Target, the type I-E CRISPR-associated protein Cse2/CasB: MNLQTFAPHVSAGQSLRDWWLGLAQDRGARAELRRAKSAGDAVLFPVSIDLITRLKATPVRDHGGWIERIPLIAGLAAHLDPHAEQAVLHDTTTLPERMARSKGDRPVVSQLRFRRLLRTPRAELYRPMIRILALLDHQANLYELAESMFWWGPNIQKQWAFAYFPKLPKTA

Starting minibinder: MIKKIRVKYRPTDIPNAPIEEITVEAKLLDNGGGYQFEYEGKKFRVYRYKGKLYLSEQNKDGNWEQVPAEVYSLEVLN

Predicted complex (target, then binder):
């Protein structure tokens, strides 16, 4: 029942991958999009419109309100490391699992920051998520990022909590 | 590259659907994570993602969509 919208071998995932690879090879376009201050600001950039155009040709168009969700995805994807193809396209470690990884005796993303993030509505996720991606060295799975931002809400938030808290470093 | 594969799955959008098992010839997908095959006149992909197996099918518009199914196993026979 829980179909994945942005999986590697469905058309929307393939369109997203092809779009991101093009962005990774276009330093100018990537640099411009990284200057966006919000998801709403990101929609003003031609590469965000390009992603919307590509996804309009896929079944993503059948989800109500889908267009408004894409600029957040595009803006955040510009903050993924363009040289980290393995982490971005192949390593399926989830965002919450990466956040829980050890940095010394503490998680990369603190429990306080994580709980605050889970309570953030989609409209306000852009800046907190850019900070999260920086803490993750700009390495996160593109498809999982897109899926999480597209469907952000109680179900995704619960899935993130179940992935984050069990993986926390134990204290001595 | 063409491989013979065996796929066990159950449709989840049909109440009480039986588990089905098919054996087909399939082409390895470019990134090595799955196989594409034809079955009963339709094109399908079986692939591994996030530690689980999935099916997708090509619709009439040429787009690939995930099939609502539980995929239990993918066995490569040759």
């Amino acid at each position: 029942m829980n179909l994945q919208t942005f999986a590697p071998h469905v058309s929307a995932g393939q369109s997203l991958r092809d779009w991101w690879l093009g962005l990774a090879q276009d330093r100018g376009a990537r640099a411009e999009l990284r200057r966006a201050k919000s998801a709403g600001d990101a929609v003003l950039f031609p590469v965000s419109i390009d992603l919307i155009t590509r996804l309009k040709a896929t079944p993503v168009r059948d989800h109500g309100g889908w267009i408004e969700r894409i600029p957040l995805i595009a803006g955040l994807a510009a903050h993924l490391d363009p040289h980290a193809e393995q982490a971005v396209l192949h390593d399926t470690t989830t965002l919450p699992e990466r956040m829980a990884r050890s940095k010394g005796d503490r998680p990369v993303v603190s429990q306080l920051r994580f709980r605050r993030l889970l309570r953030t509505p989609r409209a306000e996720l852009y800046r907190p998520m850019i900070r999260i991606l920086a803490l993750l060295d700009h390495q996160a799975n593109l498809y999982e990022l897109a899926e999480s931002m597209f469907w952000w809400g109680p179900n995704i938030q619960k899935q993130w909590a179940f992935a984050y808290f069990p993986k926390l470093p134990k204290t001595a | 590259m063409i491989k013979k594969i065996r796929v066990k799955y159950r449709p989840t959008d049909i109440p009480n659907a039986p588990i089905e098992e098919i054996t087909v010839e399939a082409k390895l997908l470019d990134n090595g994570g799955g196989y594409q095959f034809e079955y009963e006149g339709k094109k399908f992909r079986v692939y591994r993602y996030k530690g689980k197996l999935y099916l997708s099918e090509q619709n009439k518009d040429g787009n690939w969509e995930q099939v609502p199914a539980e995929v239990y196993s993918l066995e490569v026979l040759n």

The site centred on the target's N-terminal region, from Leu3 to Gln14, with further contacts at Ala57, Pro59, Thr92 and Glu144. The 78-residue binder met it with several strands and adjoining loops. No design was made or assayed, and all structures and binding outcomes are computed predictions. Each mutant was compared with the baseline, the best design up to that point.

## Arg45 to Thr

With Arg45 to Thr applied, predicted binding was reduced. The binder's arginine, on strand 4, had hydrogen-bonded to target Gln14, and the mutant could not be placed reliably. Threonine was probably too short to span that distance.

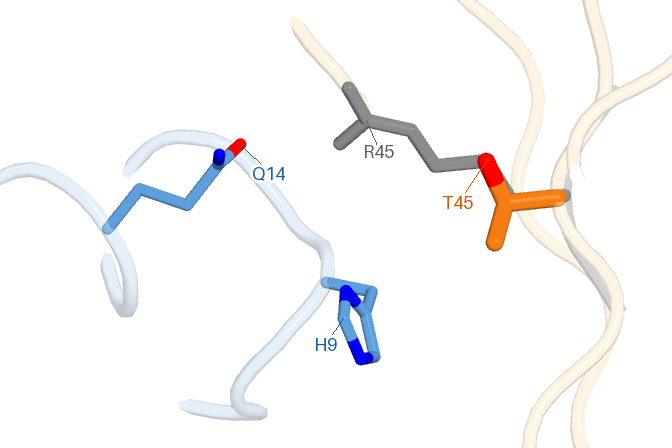
Arg45 to Thr overlaid on the baseline pose near target His9 and Gln14, with the old side chain gray, the new one orange and target residues blue. Dashes in these pictures mark polar contacts in a single prediction; the description keeps to bonds found in a majority of the models.

## Glu65 to Gln

The Glu65 to Gln mutant showed diminished binding in the model. The strand 6 glutamate had rested against target Pro59, whereas glutamine left the binding mode uncertain. Their shapes are similar, so the lost charge may have mattered.

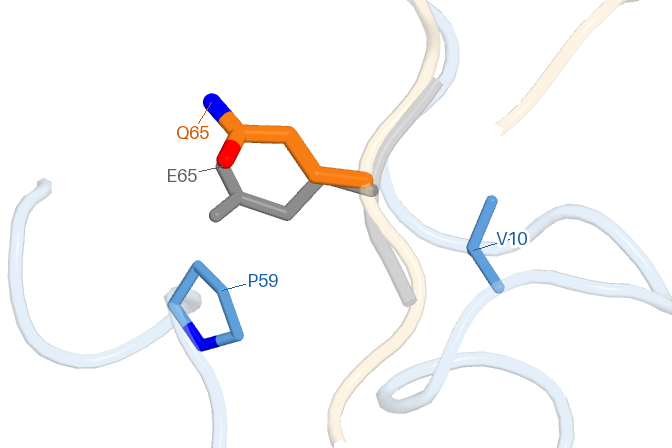
Glu65 to Gln overlaid on the baseline pose near target Val10 and Pro59.

## Tyr54 to Phe

The Tyr54 to Phe variant underperformed the baseline in predicted binding. This strand 5 tyrosine had only grazed target Gln4, yet removing its hydroxyl left no dependable pose. So marginal a contact did not explain the result.

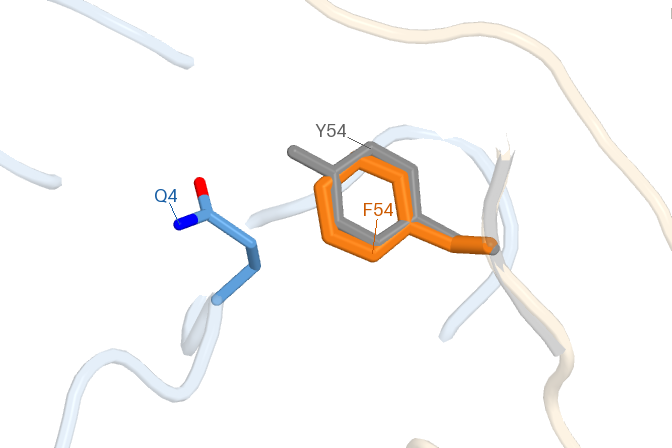
Tyr54 to Phe beside target Gln4.

## Gly34 to Ala

Bearing Gly34 to Ala, the binder was predicted to bind far more strongly. Glycine, on strand 3, had made no lasting contact, but alanine packed against target His9. Its methyl group probably filled a small gap and may have steadied the strand. Binder Gln66 gained a hydrogen bond to target Gln4, although some packing was lost, including that of binder Leu29 on His9. This mutant became the baseline.

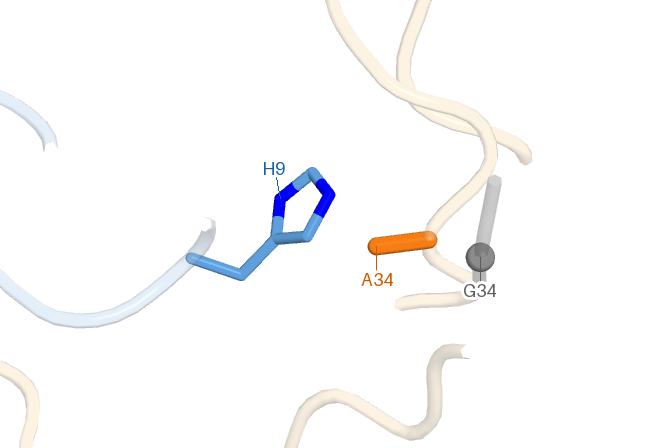
Gly34 to Ala beside target His9.

## Gly33 to Asp and Asp61 to Ala

The verdict on Gly33 to Asp with Asp61 to Ala was far poorer predicted binding. Both binder residues lay in loops, Gly33 brushing target His9 and Asp61 forming a salt bridge with target Arg61. No reliable complex emerged. Losing the salt bridge or a flexible glycine could each have been responsible.

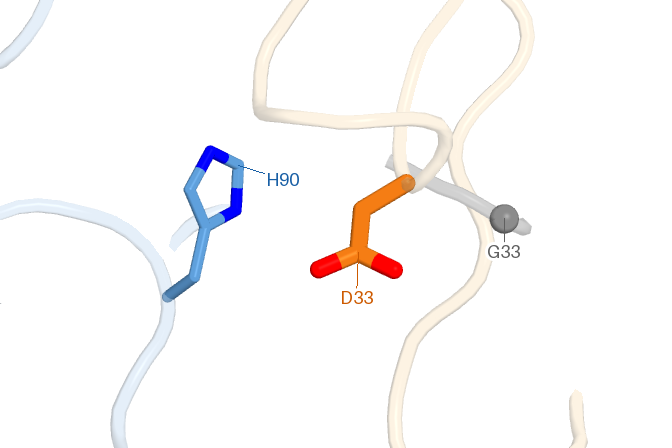
Gly33 to Asp near target His90.

## Asn63 to Phe

With Asn63 to Phe in place, modelled binding fell sharply. The strand 6 asparagine had hydrogen-bonded to target Ser11 and the Ala57 backbone while packing on Ser11 and Pro59. Phenylalanine, which gave no settled pose, could make neither bond and was probably too bulky.

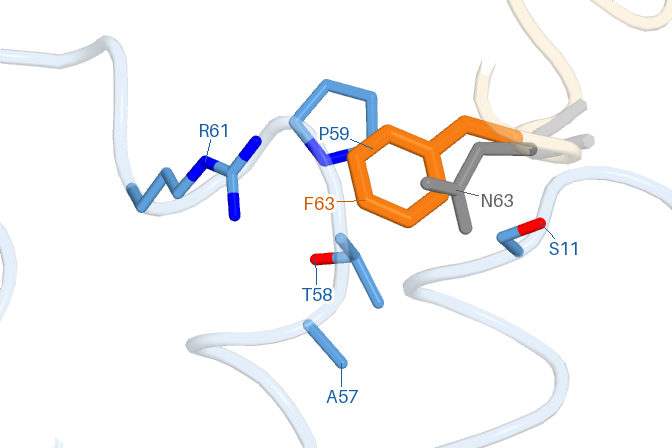
Asn63 to Phe overlaid on the baseline pose near target Ser11, Ala57, Pro59 and Arg61.

## Lys50 to Phe

The Lys50 to Phe mutant showed enhanced predicted binding. In the baseline, this loop lysine packed only on target Thr92, whereas the ring also reached Met1, Leu3, Thr94, Asn141 and Glu144. The patch apparently suited a hydrophobic side chain. Neighbouring binder Tyr49 traded packing on target Gln4 and Ala7 for packing on Leu3 and hydrogen bonds to Asn141 and the Leu89 backbone. Binder Asp61 lost its salt bridge, suggesting that it was dispensable. Phe50 joined Ala34 in the baseline.

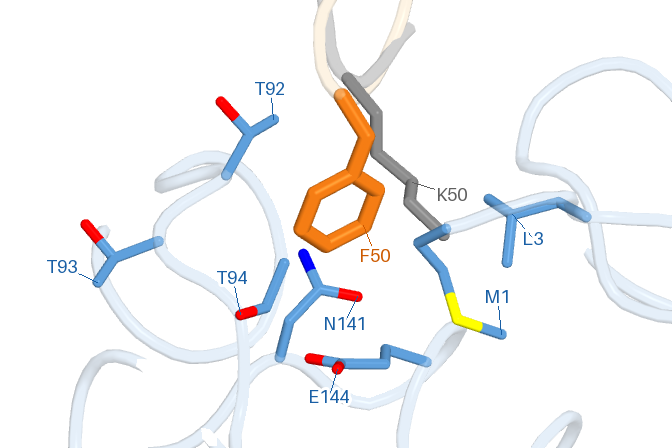
Lys50 to Phe among target Met1, Leu3, Thr92, Thr94, Asn141 and Glu144.

## Gly32 to Tyr and Gln66 to Glu

The variant combining Gly32 to Tyr and Gln66 to Glu fell short of the baseline in computed binding. In the binder's loop, Tyr32 replaced glycine's backbone hydrogen bond to target His9 with a bond to Gln86 and packing on His90. On strand 6, Glu66 bonded to and packed on target Gln4, but lost glutamine's bond to the Leu3 backbone and its packing on Val10. This comparison could not separate the two effects.

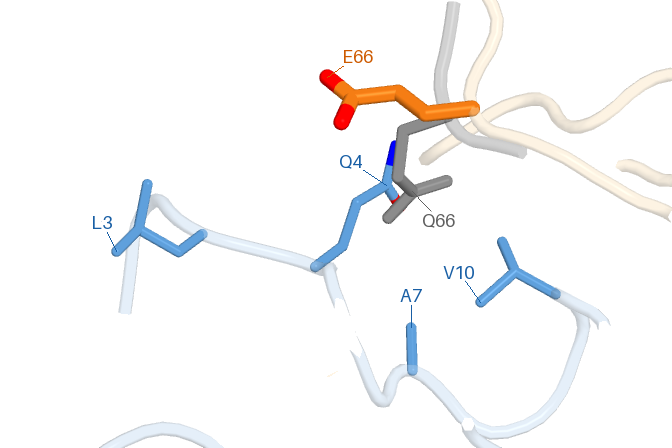
Gln66 to Glu near target Leu3, Gln4, Ala7 and Val10.

## Leu29 to Phe

Carrying Leu29 to Phe, the binder was expected to bind less strongly. The loop leucine had no persistent contact in the baseline. Phenylalanine packed on target His9, which binder Asp30 now also packed against and hydrogen-bonded to. These gains left the decline unexplained.

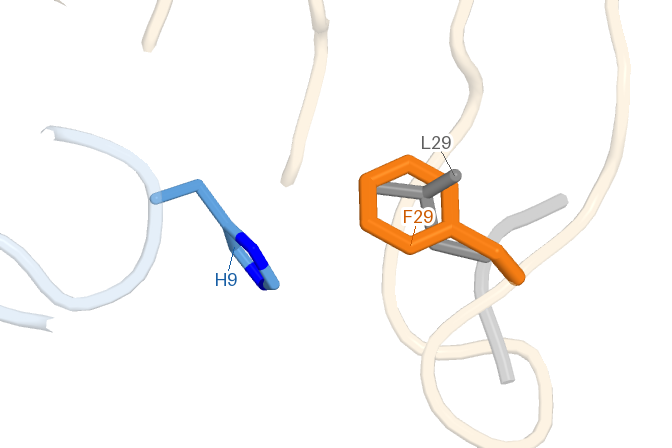
Leu29 to Phe beside target His9.

## Gln66 to Glu

For Gln66 to Glu alone, the prediction was much poorer binding. Glutamate contacted target Gln4 and its backbone, but again gave up Leu3 and Val10, while binder Tyr49 lost target Leu3 and Leu89. Glutamine's amide can donate a hydrogen bond and a carboxylate cannot, which may explain the loss. The milder decline of the earlier double mutant suggested that Tyr32 had partly compensated.

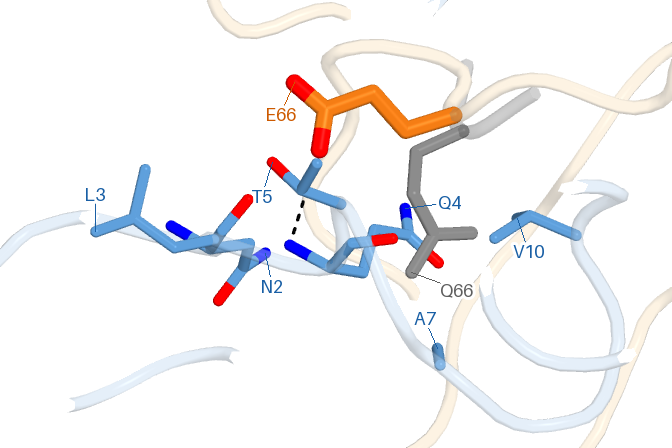
Gln66 to Glu near target Leu3, Gln4, Ala7 and Val10.

## Glu65 to Leu

With Glu65 to Leu applied, predicted binding was greatly reduced. Leucine might have been expected to pack on target Pro59 as glutamate had, but no trustworthy pose resulted. Both neutral replacements had now fared worse, pointing to a role for the charge, although the contacts showed no partner for it.

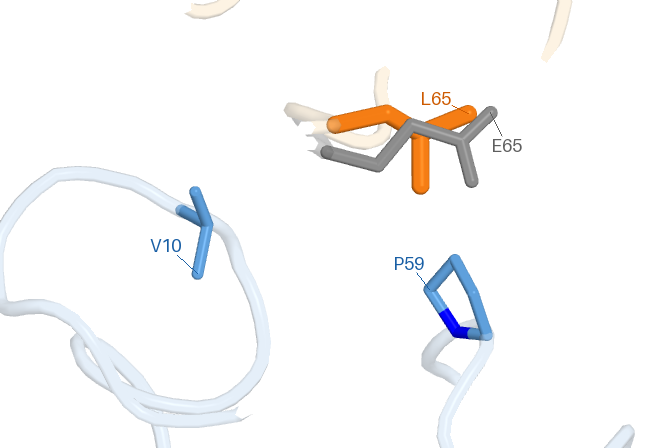
Glu65 to Leu near target Val10 and Pro59.

## Tyr49 to Leu

The Tyr49 to Leu mutant showed severely diminished binding in the model. The strand 4 tyrosine had packed on target Leu3, Pro8, Thr92 and Tyr143, and hydrogen-bonded to Asn141 and the Leu89 backbone. Leucine left the complex poorly defined, probably because it lacked both the broad ring and the hydroxyl.

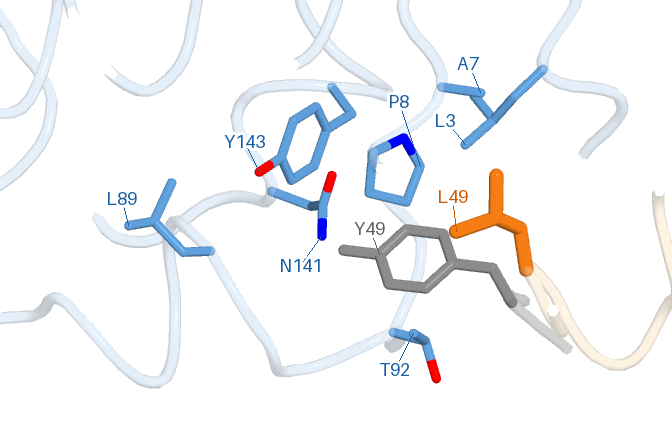
Tyr49 to Leu overlaid on the baseline pose near target Leu3, Pro8, Leu89, Thr92, Asn141 and Tyr143.

## Tyr49 to Asp and Phe50 to Val

The variant with Tyr49 to Asp and Phe50 to Val lagged far behind the baseline in predicted binding. Two rings that had shared target Leu3 and Thr92 gave way to short side chains, one charged, and the binder's position became uncertain. Loss of Tyr49 may have sufficed, so valine could not be judged separately.

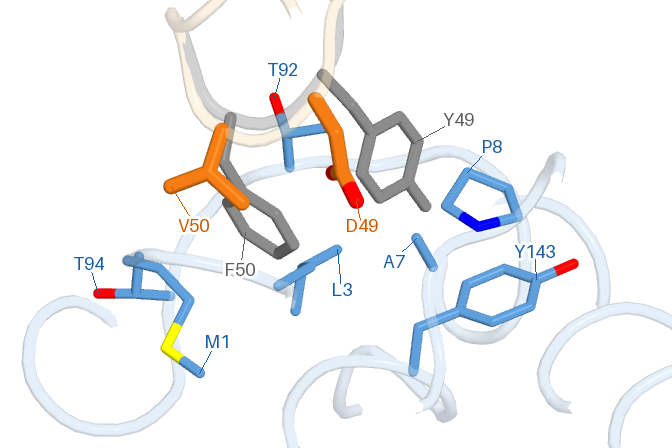
Tyr49 to Asp and Phe50 to Val overlaid on the baseline pose near target Met1, Leu3, Pro8, Thr92 and Tyr143.

## Lys52 to Met and Gln66 to Ala

Bearing Lys52 to Met and Gln66 to Ala, the binder was predicted to bind far less strongly. On strand 5, methionine lost lysine's hydrogen bond to target Asn2 and found no stable substitute. Ala66 kept only the packing on target Gln4, losing Leu3 and Val10 as glutamate had. Either mutation could have contributed.

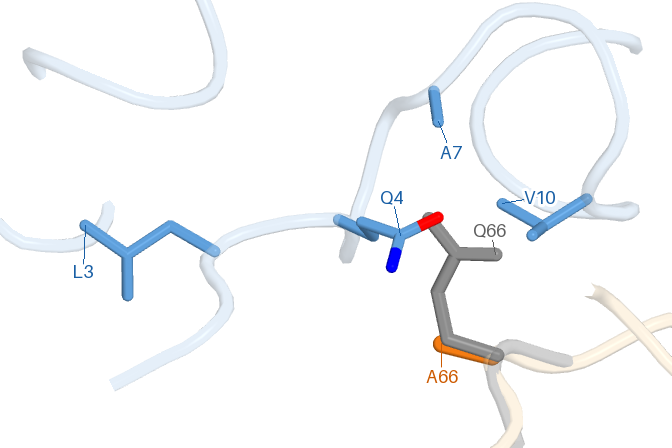
Gln66 to Ala near target Leu3, Gln4, Ala7 and Val10.

## Phe50 to Leu and Glu65 to Leu

The result for Phe50 to Leu with Glu65 to Leu was much poorer computed binding. The original residues had packed around target Thr92 and on Pro59, respectively, and the mutant could not be positioned with confidence. Because Leu65 alone had caused a large decline, this revealed little about Leu50.

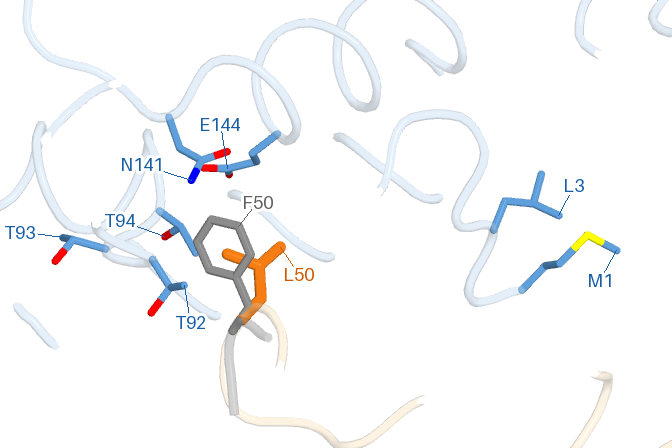
Phe50 to Leu near target Met1, Leu3, Thr92, Thr94, Asn141 and Glu144.

## Gly32 to Tyr and Phe50 to Leu

With Gly32 to Tyr and Phe50 to Leu applied, predicted binding was greatly enhanced. Binder Tyr32 again exchanged the backbone bond to target His9 for a bond to Gln86 and packing on His90. Leu50 released target Met1 and Leu3 but retained Thr92, Thr94, Asn141 and Glu144.

Binder Leu29 and Asp30 engaged target His9 and binder Tyr47 regained Ala7, while binder Tyr49 lost Leu3, Leu89 and Thr92. The same shifts had accompanied Tyr32 earlier, suggesting that it helped to reseat the binder. Neither mutation was tried alone, however, so the gain belonged to the pair, and both were kept.

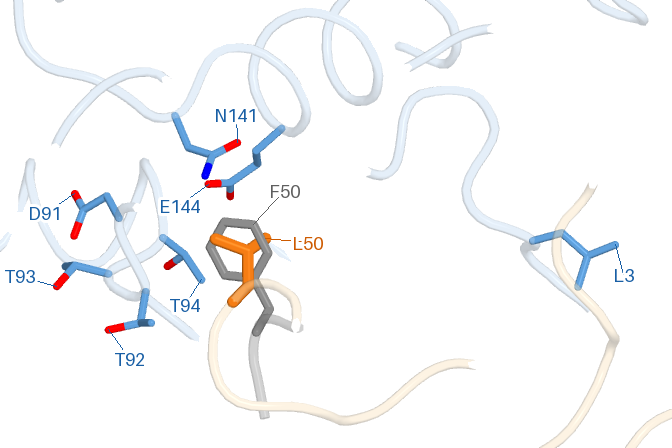
Phe50 to Leu near target Leu3, Thr92, Thr94, Asn141 and Glu144.

## The resulting design

This last mutant was the best overall: MIKKIRVKYRPTDIPNAPIEEITVEAKLLDNYGAYQFEYEGKKFRVYRYLGKLYLSEQNKDGNWEQVPAEVYSLEVLN

It differed from the start by Gly32 to Tyr, Gly34 to Ala and Lys50 to Leu. Its interface was modelled with confidence, and its predicted binding was far better than that of the starting design.

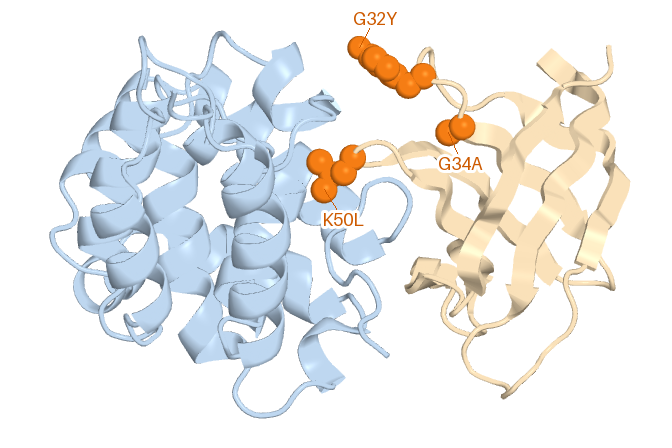
The final complex, with the target pale blue, the binder pale orange and the side chains changed from the start as orange spheres.

## What the target required

The predictions favoured a binder that enclosed target His9, using a small Ala34 together with Leu29, Asp30, Tyr47 and Ser56. Binder Trp64 packed on target Val10 and paired its backbone with Ser11. Hydrogen bonds came from a long Arg45 at target Gln14, a compact Asn63 at Ser11 and Ala57, and a neutral Gln66 at Gln4. Tyrosine was preferred at binder position 49, against target Pro8 and Tyr143, and a hydrophobic residue at position 50, against Thr92, Thr94, Asn141 and Glu144. The best combination paired Leu50 with Tyr32, which extended the interface to target Gln86 and His90.

The predictions argued against shortening the binder's Arg45 or Tyr49, placing phenylalanine at 29, 54 or 63, neutralising Glu65, or making position 66 acidic. Added contacts alone did not ensure better predicted binding.